Target, a DUF1292 domain-containing protein from Bacillota (possibly one domain of it): MKKIICKYEYDTEKAVIIKKSTAGAFGDADGYEETLYQTADGKYFIYVNGGTDSAYPKEDIKRIAKDKVEAWIQEHT

Starting antibody Fv: VH: QVQLVQSGAEVKKPGASVKVSCKAFGYTFTNNGIHWVRQAPGQGLEWVGWIVTRSGKTNYAQKFQGRVTMTRDTSISTAYMELSRLRSDDTAVYYCARLQLIGLALAIWGQGTMVTVSS VL: DIQMTQSPSSVSASVGDRVTIACRASESIRNNLNWYQQRPGKAPQLLIYAANLLESGVPSRFSGSGSGTDFTLTINSLQPEDFATYYCQQWYSGGLTFGGGTKLEIK

Predicted structure:
């Protein structure tokens, strides 16, 4: 998936996966995943995707500041 | 040079508590989380938990939930691990280690603190 | 939590030998696997991160390979200082977990 935010392109096919988090079973209507990525430029983003009744009914990309990455990991461990 | 320096060896009786310190040198302490890993004599590595040094928030391995408390003092760049209600199978070397985000690896380790629990 | 299984639990080898150590994850961790060396009486040291990337200062005789669930650490031309215990580790999903270790002994 690609998304441009503030003139930067975030691309799950080019970035490195850092950590995956899942809620419920994948394929369930309320199940979803969140995946932390790092870009080659050292930026971080979260890829989200889930079922129609989940927190993320459509796939998306959300930015995350580097100094919030450890808090995100803590909340998803 | 980046390093983690831990407090000295401890001898405790069953039922007591121990608090191990880990002082960081050579980097901004709040930039990296601190993990605690223990190793019983002749055994493998066992993750105890970690602390986000910026916020002080923690995660503990389920085995230690309710007995371990991890804290830090940012003014002296020091992390702490306290383990309560000690038993003989808590005898181990306790290491602190600094998180490296790339690879989610433990790149910098303290020298270890031997904690002996015996009657 | 993802369980990490190392094999063999120990291996005897001679200086100059090539040694291969295996690590298997209970589910896919992609390339999120790290290798550590622990010499007797010392703290572990990071050797390899992200399956195949050498940590700074690690000799080129060490290499890592694999992805998904099956990973390998290879040591080419063993040196006396390589006799140690080796651990794999992941923190891709759930809690942080280590393999049981592989002890490499001189013989």
């Amino acid at each position: 998936m690609k998304k441009i935010i503030c003139k930067y392109e975030y691309d799950t096919e080019k970035a490195v996966i850092i950590k995956k988090s899942t809620a419920g079973a994948f394929g369930d209507a309320d199940g979803y995943e969140e995946t932390l990525y790092q870009t080659a430029d050292g930026k971080y983003f979260i890829y989200v995707n889930g079922g129609t009744d989940s927190a993320y009914p459509k796939e998306d990309i959300k930015r995350i500041a580097k100094d919030k990455v450890e808090a995100w990991i803590q909340e998803h461990t | 040079q980046v390093q983690l320096v831990q407090s000295g060896a401890e001898v405790k009786k069953p039922g007591a508590s121990v608090k191990v310190s880990c002082k960081a040198f050579g980097y901004t302490f709040t930039n990296n989380g601190i993990h605690w890993v223990r190793q019983a004599p002749g055994q493998g590595l066992e993750w105890v938990g970690w602390i986000v040094t910026r916020s002080g928030k923690t995660n503990y391995a389920q085995k230690f939930q309710g007995r371990v408390t991890m804290t830090r003092d940012t003014s002296i760049s020091t992390a702490y691990m306290e383990l309560s209600r000690l038993r003989s199978d808590d005898t181990a070397v306790y290491y602190c280690a600094r998180l490296q985000l790339i690879g989610l690896a433990l790149a910098i380790w303290g020298q270890g603190t031997m904690v002996t629990v015996s009657s | 939590d993802i369980q990490m299984t190392q094999s063999p639990s120990s291996v005897s080898a001679s200086v100059g030998d090539r040694v291969t150590i295996a690590c298997r994850a209970s589910e896919s961790i992609r390339n999120n696997l790290n290798w550590y060396q622990q010499r007797p009486g010392k703290a572990p040291q990071l050797l390899i991160y992200a399956a195949n990337l050498l940590e700074s200062g690690v000799p080129s005789r060490f290499s890592g390979s694999g992805s998904g669930t099956d990973f390998t650490l290879t040591i080419n031309s063993l040196q006396p200082e390589d006799f140690a215990t080796y651990y794999c580790q992941q923190w891709y999903s759930g809690g942080l977990t280590f393999g049981g270790g592989t002890k490499l002994e001189i013989k």

The site combines a target helix carrying Val69, Glu70, Ile73 and Gln74 with strands carrying Ile17 to Lys20, Gln38 and Tyr44. Antibody residues take the prefix H: (heavy) or L: (light), and target residues take none. Numbering is sequential along each chain. Every structure and every change in binding described here is a computed prediction, unconfirmed by measurement.

Each variant is made from, and compared with, the best design so far, called the reference. The starting Fv is the first reference.

What does L:G94D do in CDR-L3?

Predicted binding is reduced. L:Gly94 hydrogen-bonds to Lys19 through its backbone. Aspartate could in principle pair with that lysine, but the variant has no reliably modelled pose, so its contacts are unknown.

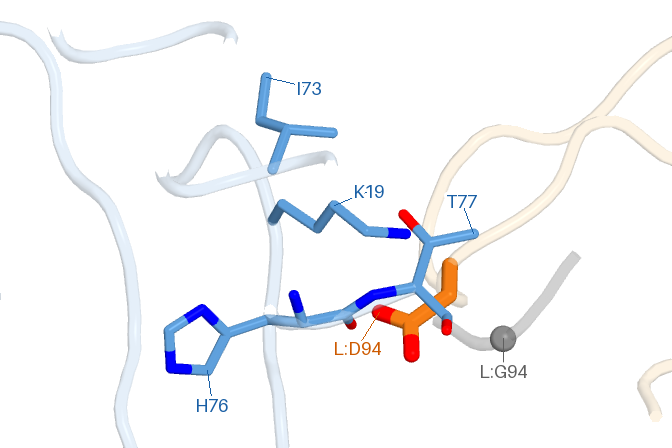
L:G94D laid onto the reference pose, with the old residue gray, the new one orange, and target Lys19, Ile73, His76 and Thr77 blue. The close-ups each come from a single predicted structure, whose polar contacts are dashed; the description keeps to bonds found in a majority of the models.

How does H:L104F fare in CDR-H3?

It is predicted to bind more weakly. H:Leu104 rests against Ile18 and Lys19. A rigid ring may fit there less easily, though the variant's placement is too uncertain to show this.

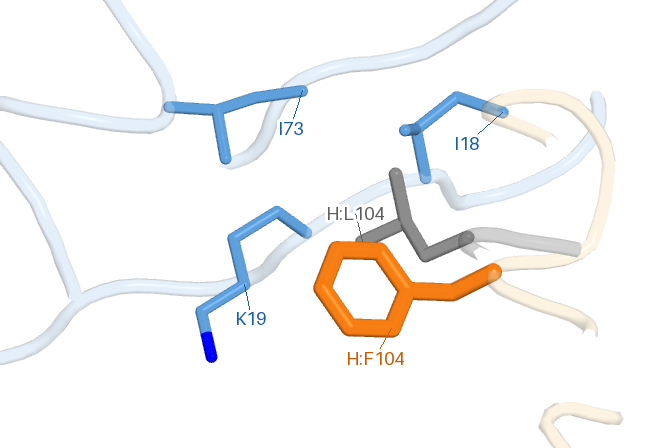
H:L104F with target Ile18, Lys19 and Ile73.

What about L:G94W?

Predicted affinity is lower, again without a dependable pose. Since two very different replacements both lose to glycine, the loop may need a tiny, flexible residue to offer its backbone to Lys19.

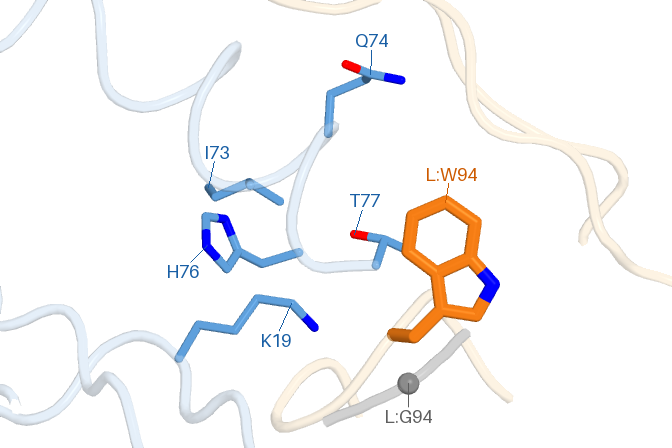
L:G94W laid onto the reference pose, near target Lys19, Ile73, Gln74, His76 and Thr77.

What follows from H:T58A in CDR-H2?

Predicted binding is improved, and this variant becomes the reference. H:Thr58 makes a backbone hydrogen bond to Gln74. Alanine only grazes that residue, but the backbone of H:Lys57 takes up the bond, which suggests that the smaller side chain lets the loop settle differently.

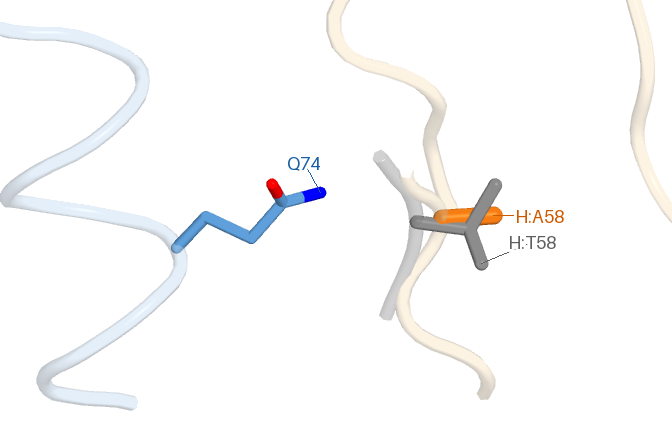
H:T58A beside target Gln74.

How does L:N32F in CDR-L1 compare?

It is predicted to bind much more tightly and is carried forward. L:Asn32 hydrogen-bonds to the backbone of Ile17, whereas phenylalanine lies across Ile17, Ile18 and Lys19. Two isoleucines and a lysine's hydrocarbon stem plausibly suit a nonpolar ring.

The wider interface shifts too. H:Arg54 gains contact with Asp67, H:Leu101 with Ile18 and H:Ile102 with Val16, while H:Leu104 leaves Ile18 and Lys19, and L:Arg30 leaves Ile17.

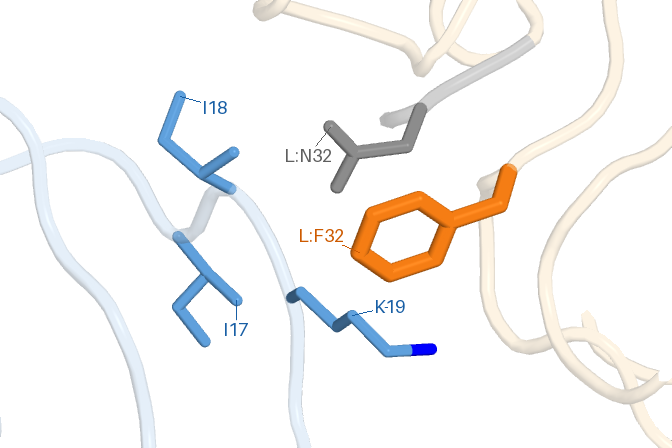
L:N32F with target Ile17, Ile18 and Lys19.

What is the effect of L:L53R in CDR-L2?

Predicted binding is essentially unchanged, so the reference stays. L:Leu53 has no consistent target contact and arginine merely brushes Val16, so the position appears peripheral.

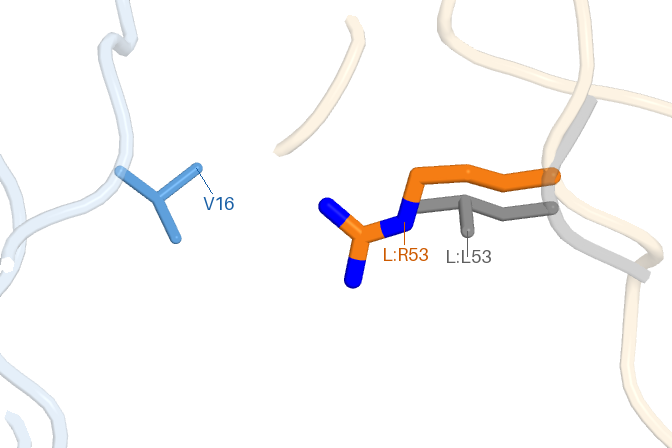
L:L53R near target Val16.

What happens with H:L101F in CDR-H3?

The mutation is predicted to be damaging. H:Leu101 sits against Ile18, Tyr44 and Val69, where strands and helix meet. Phenylalanine keeps these contacts and adds Glu70 and Ile73, but H:Leu99 loses Glu70. The ring may crowd its surroundings even as it touches more of the target.

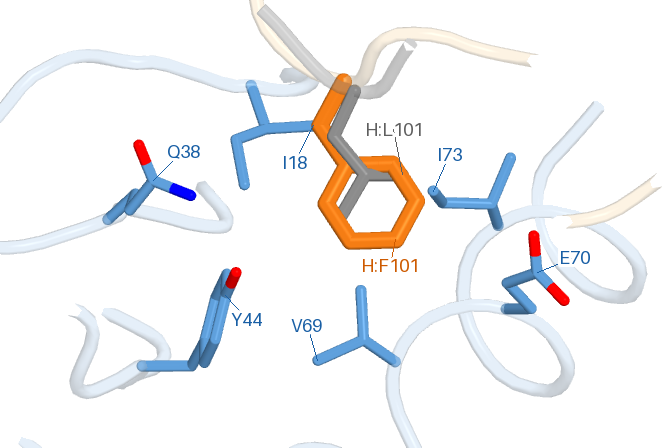
H:L101F among target Ile18, Gln38, Tyr44, Val69, Glu70 and Ile73.

And H:R54H in CDR-H2?

It is predicted to be tolerated, with no clear gain, and is not kept. Arginine and histidine both lean on Asp67. As histidine is mostly neutral, this contact seems not to need a full positive charge.

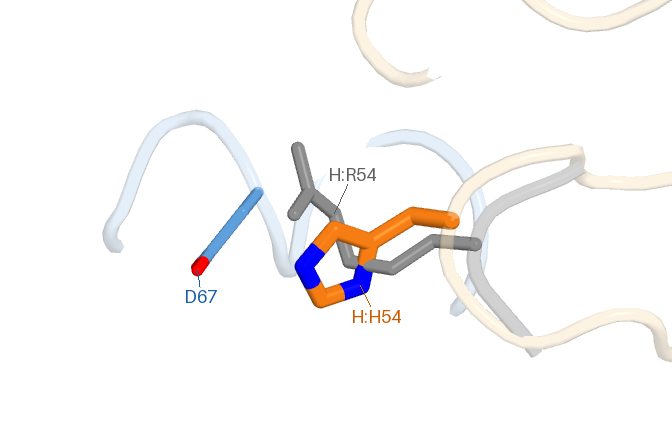
H:R54H beside target Asp67.

Where does L:W91H in CDR-L3 rank?

Its predicted affinity is far lower. In the reference, L:Trp91 covers Ile73 and Thr77, but with histidine no trustworthy complex emerges. A smaller, more polar ring probably cannot replace that broad nonpolar face.

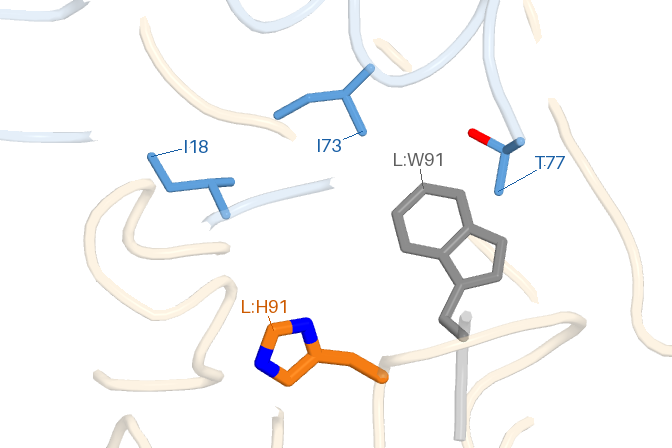
L:W91H with target Ile18, Ile73 and Thr77.

What does removing a side chain with H:L101G do?

Predicted binding is greatly reduced, and the pose is uncertain. Glycine presumably leaves bare the hydrophobic patch of Ile18, Tyr44 and Val69 that leucine covers.

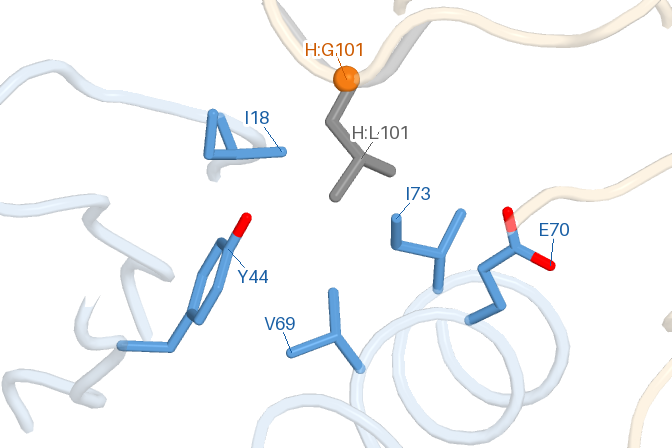
H:L101G laid onto the reference pose, with target Ile18, Tyr44, Val69, Glu70 and Ile73.

What about a charge there, H:L101K?

This variant is predicted to bind far more weakly and cannot be placed reliably either. Burying a charge on that patch is likely to be costly. Together, the replacements suggest that leucine offers both a suitable size and a nonpolar surface.

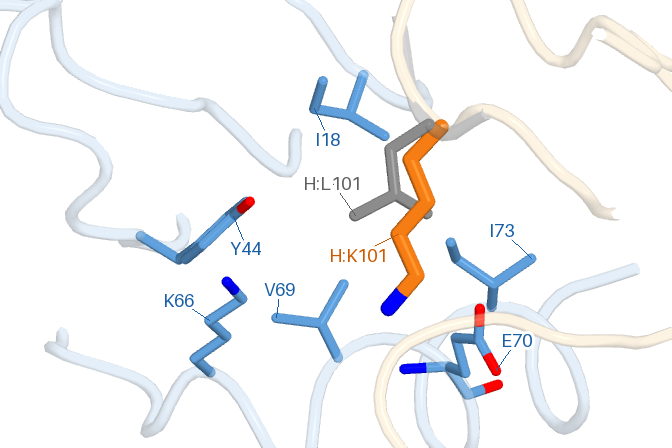
H:L101K laid onto the reference pose, with target Ile18, Tyr44, Lys66, Val69, Glu70 and Ile73.

How does H:L99H in CDR-H3 turn out?

Predicted affinity is lower. H:Leu99 lies against Glu70, and histidine hydrogen-bonds to it instead. Meanwhile H:Trp50 loses contact with Glu70 and H:Ile102 with Gln38, so the new bond may not repay the lost packing.

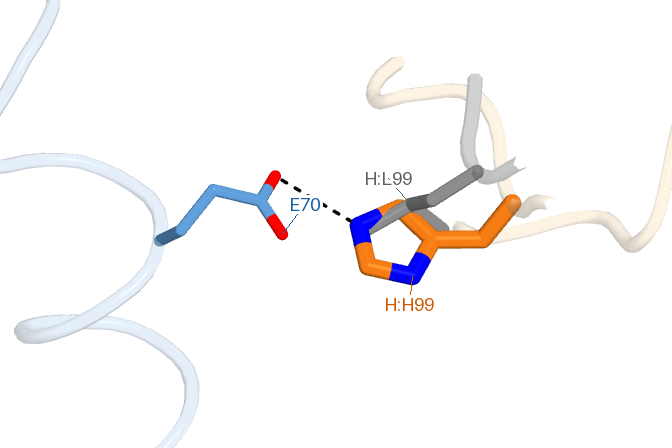
H:L99H beside target Glu70.

What comes of H:K57T in CDR-H2?

Predicted binding is reduced. Threonine keeps both the backbone hydrogen bond and the packing that lysine has with Gln74, and H:Leu104 regains Lys19. These contacts do not explain the loss.

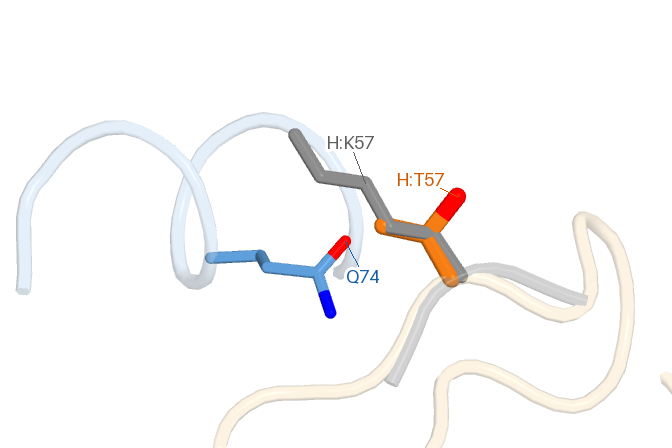
H:K57T beside target Gln74.

What does reversing a charge with L:R30D do in CDR-L1?

It is predicted to be advantageous and gives the new reference. L:Arg30 lies against Lys20, placing two positive residues together, while aspartate forms a salt bridge with it. Exchanging likely repulsion for attraction seems to outweigh the loss of contact between H:Ile102 and Gln38.

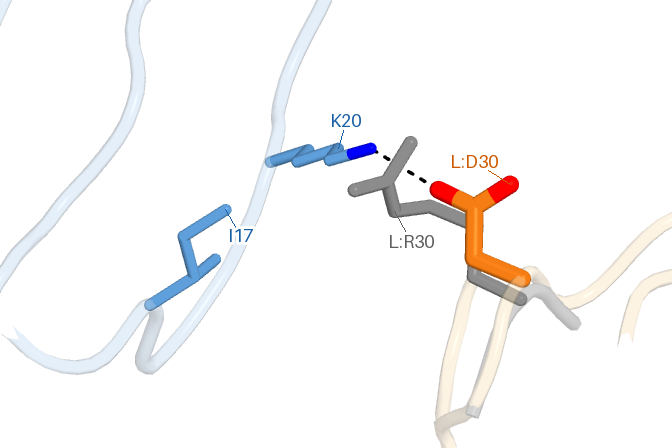
L:R30D with target Ile17 and Lys20.

How does L:W91F fare?

It is predicted to be severely damaging. Tryptophan spans Ile73 and Thr77, but phenylalanine loses Ile73 and hardly reaches Thr77, although L:Tyr92 gains contact with Lys20. Taken with the histidine variant, this suggests that tryptophan's size matters and an aromatic ring alone is insufficient.

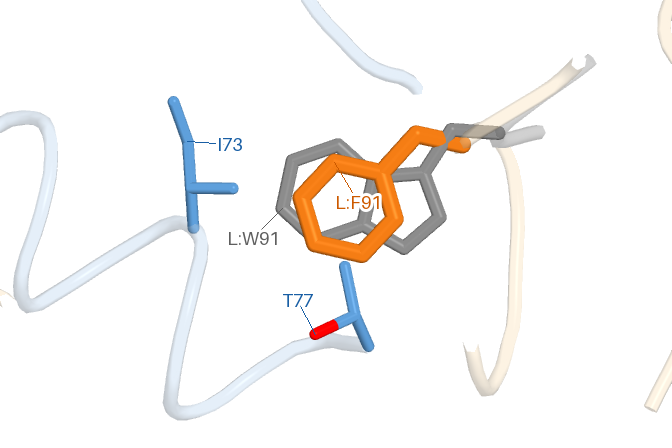
L:W91F with target Ile73 and Thr77.

What is the result of H:K57Y?

Predicted affinity is much lower. Tyrosine retains the backbone hydrogen bond to Gln74 and adds packing against it, so the contacts give no reason for the drop. Both threonine and tyrosine remove a positive charge, which may be useful near a helix bearing acidic residues.

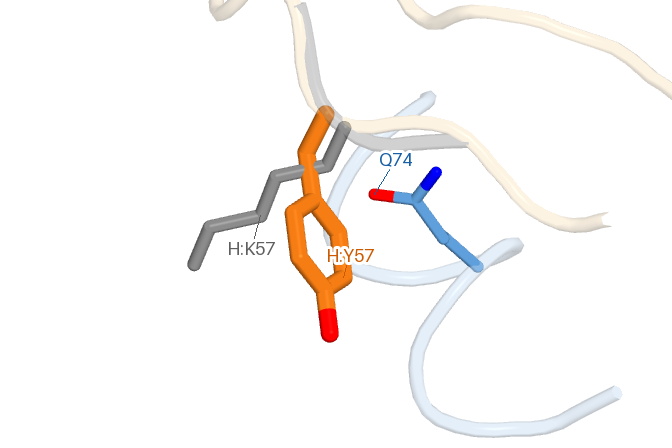
H:K57Y beside target Gln74.

What happens with H:V52Y in CDR-H2?

Predicted binding is sharply reduced. H:Val52 nestles against Glu70 and Gln74. Tyrosine keeps Glu70, adds Ala71 and hydrogen-bonds to the backbone of Asp67, but gives up Gln74. H:Leu101 also gains Glu70, and H:Leu104 gains Lys19. Despite these additions, compact valine probably fits the helix more comfortably.

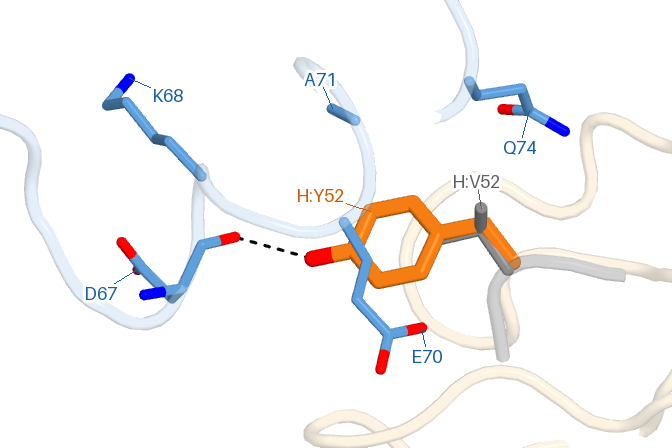
H:V52Y with target Asp67, Lys68, Glu70, Ala71 and Gln74.

Which design ranks highest overall?

It is the one carrying H:T58A + L:N32F + L:R30D. It is predicted to bind far more tightly than the starting Fv, and its interface is modelled with confidence.

Its sequence: VH: QVQLVQSGAEVKKPGASVKVSCKAFGYTFTNNGIHWVRQAPGQGLEWVGWIVTRSGKANYAQKFQGRVTMTRDTSISTAYMELSRLRSDDTAVYYCARLQLIGLALAIWGQGTMVTVSS VL: DIQMTQSPSSVSASVGDRVTIACRASESIDNFLNWYQQRPGKAPQLLIYAANLLESGVPSRFSGSGSGTDFTLTINSLQPEDFATYYCQQWYSGGLTFGGGTKLEIK

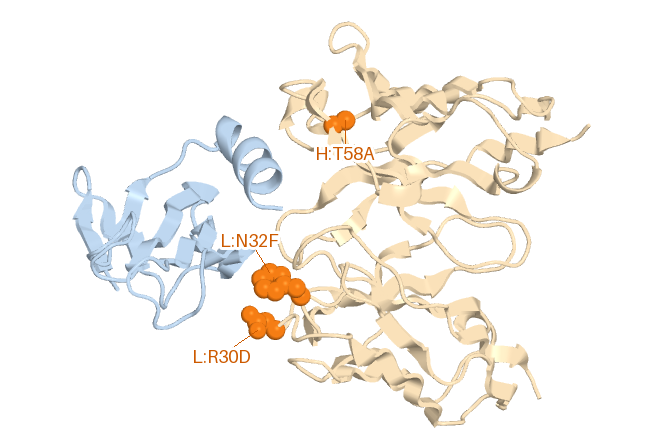
The whole final complex, with the target pale blue, the antibody pale orange and the side chains of H:T58A + L:N32F + L:R30D as orange spheres.

What does this target want from a binder?

The predictions favor nonpolar side chains sized to each patch: leucine at H:101 against Ile18, Tyr44 and Val69, tryptophan at L:91 over Ile73 and Thr77, and phenylalanine at L:32 on Ile17 and Ile18. They also favor aspartate at L:30 to pair with Lys20.

Along the helix, they favor compact valine at H:52, lysine at H:57 and alanine at H:58. H:Trp50 packs there, while H:Gly33 and H:Asn59 hydrogen-bond to Glu70 and Gln74 respectively, though no variant tests these three. H:54 and L:53 each tolerate the one replacement tried.

The predictions argue against extra bulk at H:52, H:101 and H:104, glycine or lysine at H:101, smaller rings at L:91, histidine at H:99, and replacing L:Gly94. Added contacts or hydrogen bonds do not by themselves raise predicted affinity, so each is best weighed against the packing it displaces.